Shaping a nanobody against a SnoaL-like protein

The target is a SnoaL-like protein from Actinomycetes, possibly a single domain of it: MAVADLLEPADAVSLSAGGGRTRDTRLTPSAPGNPTPMVSIHELYRRWLDELWHGNRDVAADLVTEDFVGHWPDRDVTGPADLAAVVRETHAMFTDLSFALEVGPVVEGDLVAARWTGRGRTAQGPMRFVGHDILRVRDGRFAEYWVATRTDS

The starting binder is a 123-residue nanobody: QVQLVESGGGLVQAGGSLRLSCAASESIRSLRIFGWFRQAPGPEREFVATIFASLNLPYYRNSVKGRFTISRDNAKNTVYLQMNNMKPEDTAVYYCAANKEARPEDEEKYKYWGQGTQVTVSS

The site combines target helices bearing Trp53, Glu89, Thr90 and Met93, strands bearing Trp72, Arg75, Met127, Phe129 and Thr149, and loops around Asp74, Phe94 and Gln124. Every structure and binding outcome here comes from computation, not experiment.

Each round edits the best design so far, called the template. Edited residues belong to the binder, and the partners they touch belong to the target. Numbering runs sequentially along each chain, with no antibody scheme.

What do A53L and L55W do in CDR2? Ala53 only grazes the target, while Leu55 rests against Thr90, Phe94 and Phe129. The pair is predicted to improve binding and becomes the template. The pose shifts, and Trp55 reaches the target's Trp53, Trp72, Met93 and Val147, hydrogen-bonds to Thr90 and keeps the backbone bond to Thr149. Since Leu53 makes little contact, the large ring filling a mostly nonpolar patch is the likelier cause.

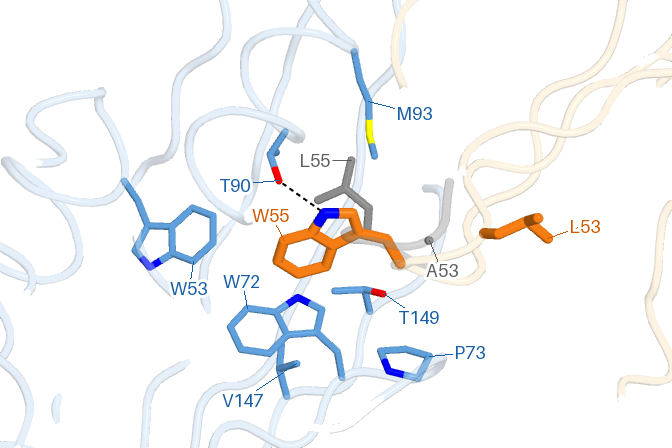
L55W and A53L near the target's Trp53, Trp72 and Thr90, with old side chains gray, new ones orange and target residues blue. In every panel, a dashed line is a polar contact in that particular model; the description keeps to bonds found in a majority of the models.

How about S54I in CDR2 with P104N in CDR3? Ser54 skims the stretch from Trp72 to Arg75, and Pro104 brushes Ala123. This design scores above the template and replaces it. Ile54 lies against Trp72, Arg75 and Val86 and forms a backbone hydrogen bond with Asp74, while Asn104 meets Thr122. Either could help by turning a loose approach into close contact.

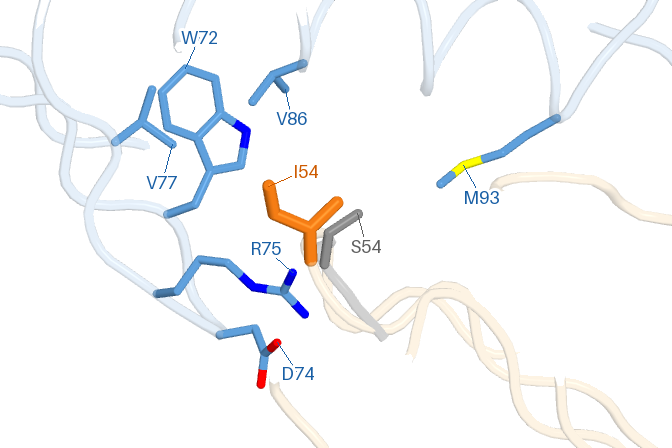
S54I beside the target's Trp72, Asp74, Arg75 and Val86.

Do R32K, P58T and R103T make a difference? Arg32, in CDR1, forms a salt bridge with Glu89 near the like-charged Arg75. Pro58 bonds to Thr151 through its backbone, and Arg103 grazes Ala92. The edits are predicted to be tolerated, without gain, so the template stays. Lysine keeps the salt bridge, probably because the charge is unchanged, and both threonines make only slight contact.

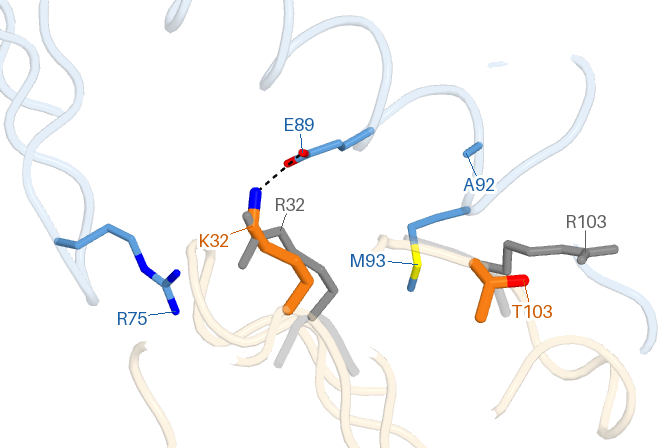
R32K and R103T with the target's Arg75, Glu89, Ala92 and Met93.

What if P58T comes with N56D and E105L instead? Asn56 sits against Pro73, Pro58 holds Thr151, and Glu105 hardly reaches Ala123. The result is predicted to bind more tightly, and all three edits carry forward. Asp56 and Thr58 preserve the old contacts, while Leu105 adds a backbone hydrogen bond to Gln124. That bond may help, though its share cannot be separated out.

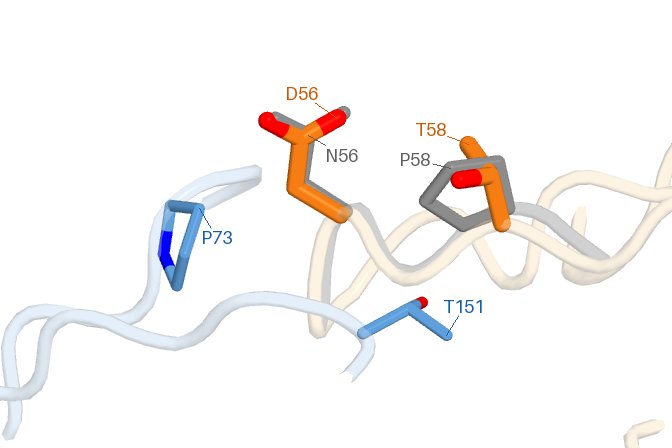
P58T and N56D near the target's Pro73 and Thr151.

How does the interface take F52D, D56R, L57V and D106H? Phe52 covers Met93, Phe94, Thr122 and Met127, and Leu57 lies along Met127, Phe129, Thr149 and Arg150. Asp56 touches Pro73, and Asp106 skims Ala123 and Gln124. The variant scores far below the template. The pose shifts, Asp52 retains only Met93, Val57 moves toward Met93 and Phe94, and His106 has no steady partner. A charge on this nonpolar patch plausibly costs more than Arg56's new salt bridge with Asp74 repays.

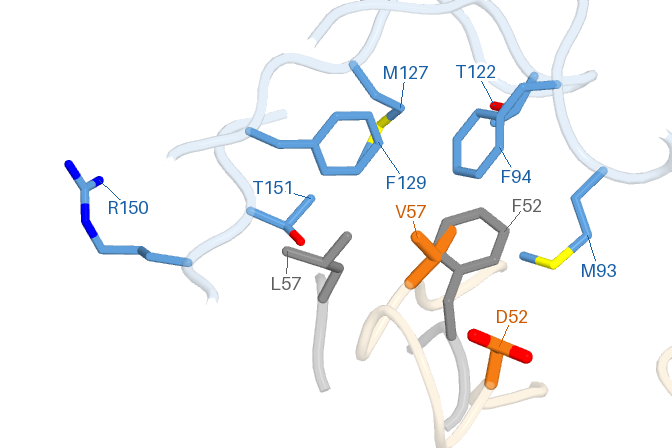
L57V and F52D among the target's Met93, Phe94, Met127 and Phe129.

And F52P, I54V and N104Q? Phe52 and Ile54 hold the contacts already described, while Asn104 now rests on Met93 and Thr122 and hydrogen-bonds to the backbone at Ala92, Arg121 and Ala123. This set is predicted to impair binding severely. Pro52 keeps only Met93, Val54 only Trp72, and Gln104 merely brushes Ala92. Even conservative swaps may spoil a close fit, but no single culprit stands out.

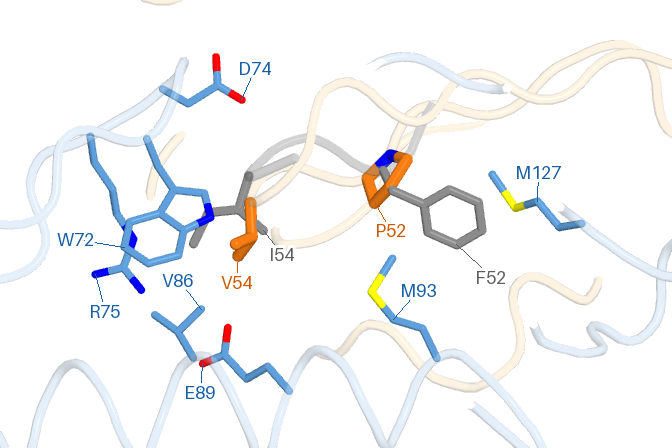
I54V and F52P near the target's Trp72, Val86 and Met93.

What happens when I54V joins Y59I and N104D? Ile54 reaches Val86, Asn104 has its hydrogen bonds, and Tyr59 in CDR2 lies across Gln124, Gly125 and Met127, bonding to the Gln124 backbone. Binding is predicted to be much weaker. Val54 loses Val86, Ile59 touches Thr122 and Met127, and Asp104 loses the bonds. Aspartate lacks asparagine's side-chain hydrogen-bond donor, which may matter opposite backbone carbonyls.

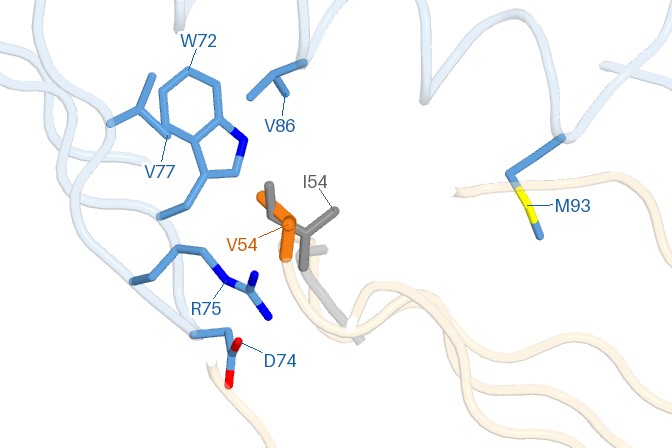
I54V with the target's Trp72, Arg75 and Val86.

Where do L31F, F52I, R103T and D106A lead? Leu31 in CDR1 has no steady partner, Phe52 spans Met93 to Met127, and Arg103 and Asp106 only skim the surface. The combination is predicted to be advantageous and becomes the template. Phe31 gains a backbone hydrogen bond to Arg75, Ile52 retains Met93 and Phe94, and Thr103 and Ala106 stay peripheral. Position 52 apparently needs nonpolar bulk more than a ring. Asn104 loses several contacts, so the gain is only partly explained.

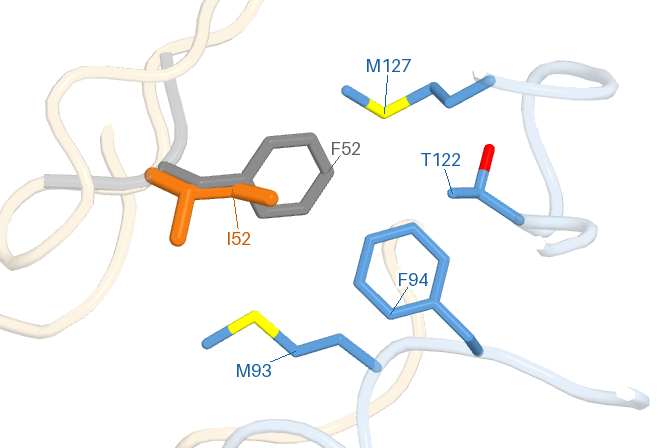
F52I near the target's Met93, Phe94, Thr122 and Met127.

What comes of I54H, W55N, T58W and Y59N together? Ile54 and Trp55 both press on the target's Trp72, Thr58 bonds to Thr151, and Tyr59 covers Gln124, Gly125 and Met127, now bonding to the Pro126 backbone. The design falls far below the template in score. His54 turns to Thr90 and Met93, Asn55 keeps just its backbone bond, and Asn59 touches only Met127. Trp58 adds contact with Thr151, probably too little to offset the lost nonpolar packing.

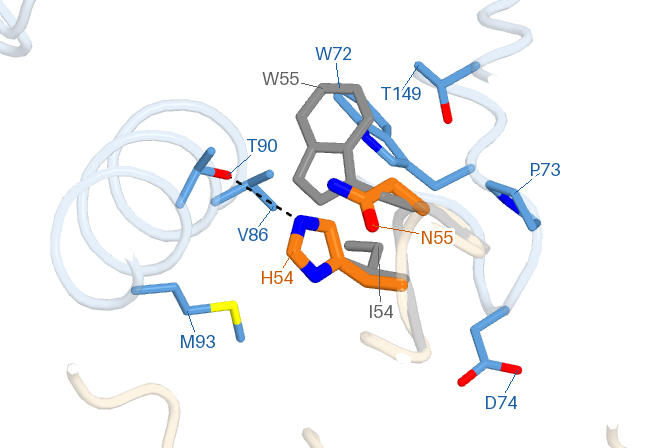
W55N and I54H near the target's Trp72, Val86, Thr90 and Thr149.

How do F31R, N104S and L105Y fare? The backbones of Phe31, Asn104 and Leu105 bond to Arg75, Ala92 and Gln124 respectively, and Leu105 also leans on Thr122. The edits are predicted to be very damaging. Arg31 finds no steady partner, and Ser104 and Tyr105 only graze the target. The original side chains may hold their loops where those backbone bonds can form.

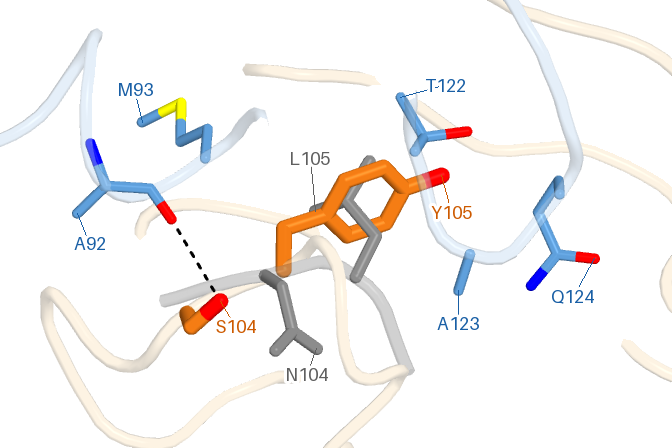
L105Y and N104S near the target's Ala92, Thr122 and Gln124.

What about S30N, R32K, E107I and K111D? Arg32 pairs with Glu89, Glu107 brushes Gln124, and Ser30 and Lys111 have no lasting contact. The design scores level with the template and is set aside. Lys32 maintains the salt bridge, and the other positions seem too peripheral to matter.

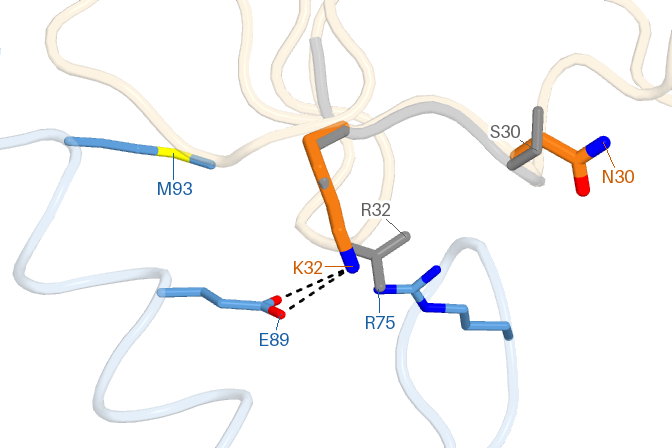
R32K and S30N with the target's Arg75, Glu89 and Met93.

Do L53P and Y59L shift the balance? Leu53 skims Asp74 and Arg75, while Tyr59 has its ring contacts and its bond to Pro126. Predicted binding is about unchanged, and the template stands. Pro53 settles against Asp74, and Leu59 keeps Gln124 and Met127 without the bond, suggesting the tyrosine hydroxyl is dispensable. The CDR1 backbone bonds to Arg75 also vanish, at no evident net cost.

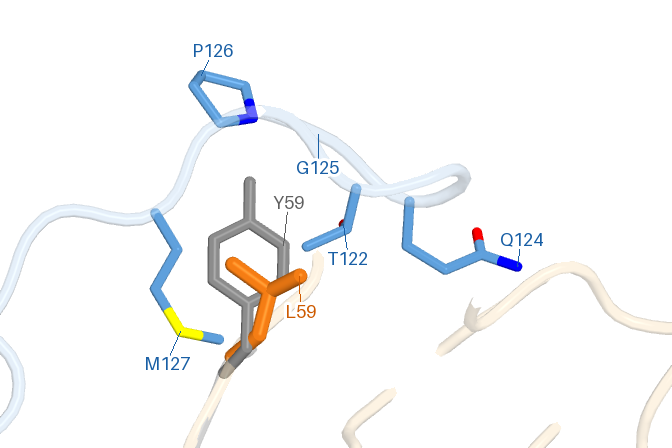
Y59L beside the target's Gln124, Pro126 and Met127.

What follows from R29D, I54D, L57F and Y59F? Arg29 in CDR1 bonds through its backbone to Arg75, Ile54 sits against Trp72, Arg75 and Val86, Leu57 spans Phe129 and Thr149 to Thr151, and Tyr59 covers Gln124. This variant is predicted to bind far more weakly. The pose shifts and Asp29 loses the bond, though both phenylalanines still make contact. Asp54 gains a salt bridge with Arg75 but lies near Asp74 and Glu89, so repulsion and lost packing are likely costs.

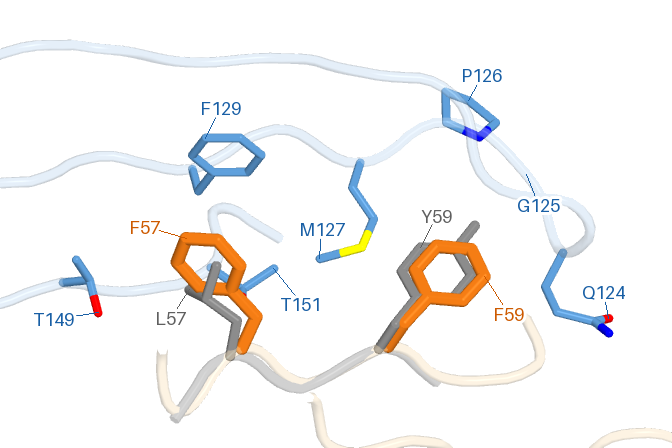
Y59F and L57F near the target's Gln124, Met127, Phe129 and Thr149.

How does the pairing of R29E and L57T do? It alters the same Arg75 and Phe129 contacts. It scores below the template. Glu29 only brushes the like-charged Asp74, and Thr57 barely reaches the strands that leucine covered. Charge repulsion or the shorter, more polar side chain could be responsible.

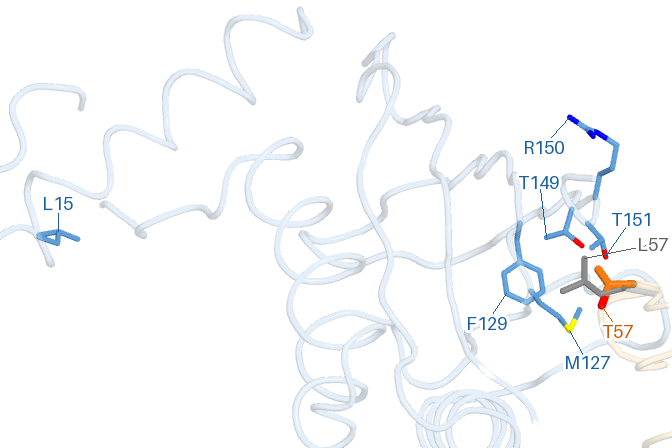
L57T near the target's Phe129, Thr149, Arg150 and Thr151.

What is the effect of R32K with W55D? Arg32 pairs with Glu89, and Trp55 nestles among the target's Trp53, Trp72, Thr90 and Thr149. The change is predicted to impair binding drastically. No reliable pose emerges, so new contacts cannot be read. Because R32K is tolerated in other rounds, trading the large ring for a small charged group is the probable cause.

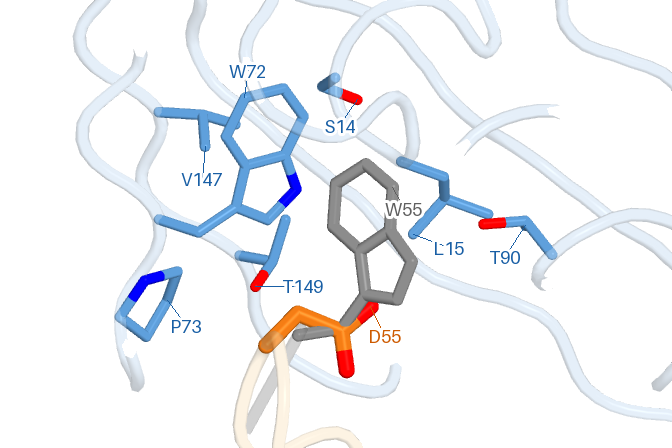
W55D near the target's Trp72, Thr90 and Thr149, with the variant laid onto the earlier design's pose.

How does Y59I behave alongside L53K? Tyr59 lies over Gln124, Gly125 and Met127, and Leu53 hardly touches Asp74. The pair is predicted to be tolerated, leaving the template in place. Lys53 forms a salt bridge with Asp74 and Ile59 meets Thr122 and Met127, while the CDR1 bonds to Arg75 drop out. This hints that Y59I's earlier companions, I54V and N104D, caused that round's loss.

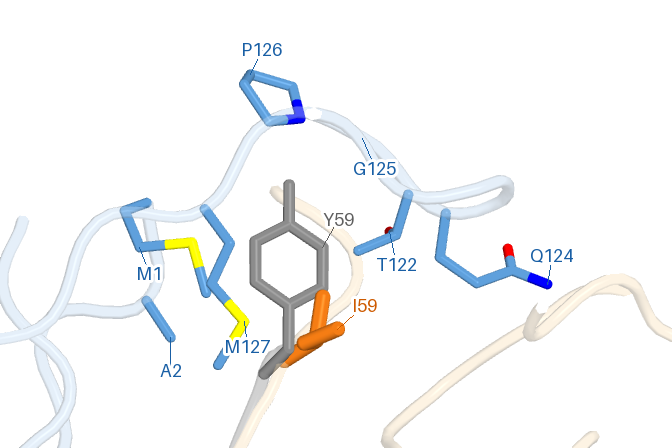
Y59I with the target's Thr122, Gln124 and Met127.

And R32K with D56G? Arg32 holds Glu89, and Asp56 rests on Pro73. The score is essentially unmoved, so neither edit is kept. Lys32 preserves the salt bridge and Gly56 only grazes Pro73, implying that the side chain at 56 contributes little.

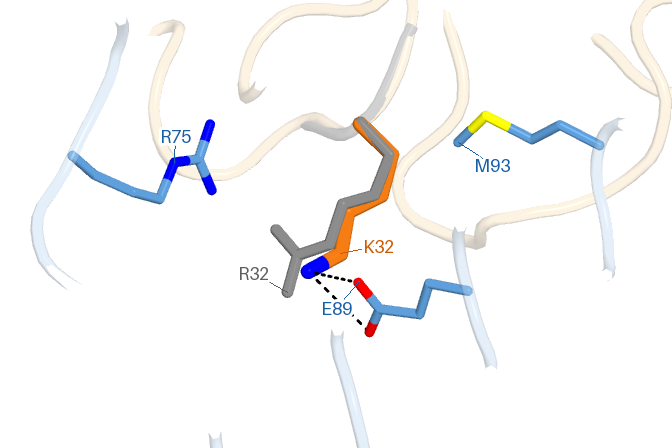
R32K with the target's Arg75, Glu89 and Met93.

The best design carries L31F, F52I, A53L, S54I, L55W, N56D, P58T, R103T, P104N, E105L and D106A. It scores far above the start, and its modelled interface is a confident one.

Its sequence is: QVQLVESGGGLVQAGGSLRLSCAASESIRSFRIFGWFRQAPGPEREFVATIILIWDLTYYRNSVKGRFTISRDNAKNTVYLQMNNMKPEDTAVYYCAANKEATNLAEEKYKYWGQGTQVTVSS

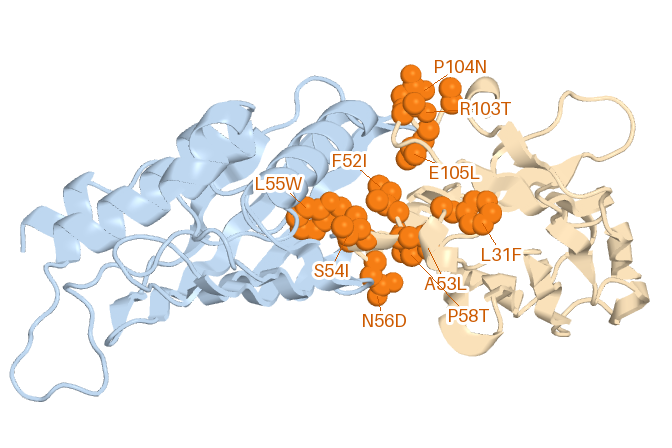
The final complex, with the target pale blue, the binder pale orange and side chains that differ from the start as orange spheres.

For this target, the predictions favor a nonpolar CDR2 core: tryptophan at binder position 55 against the target's Trp53 and Trp72, isoleucine at 54 reaching Val86, a bulky hydrophobic residue at 52 over Met93 and Phe94, and leucine at 57 along Phe129. Around that core, they favor keeping the binder's Arg29 and Phe31 by the target's Arg75, arginine or lysine at 32 facing Glu89, and the binder's Asn104 and Leu105 bonding to Ala92 and Gln124. Position 59 accepts tyrosine, leucine or isoleucine, and 30, 53, 56, 107 and 111 look permissive.

The predictions disfavor small polar or charged residues in the core, acids at binder positions 29 and 54 near the target's Asp74, and replacing Asn104 with glutamine, aspartate or serine. These edits all come in groups, so each individual preference is an inference.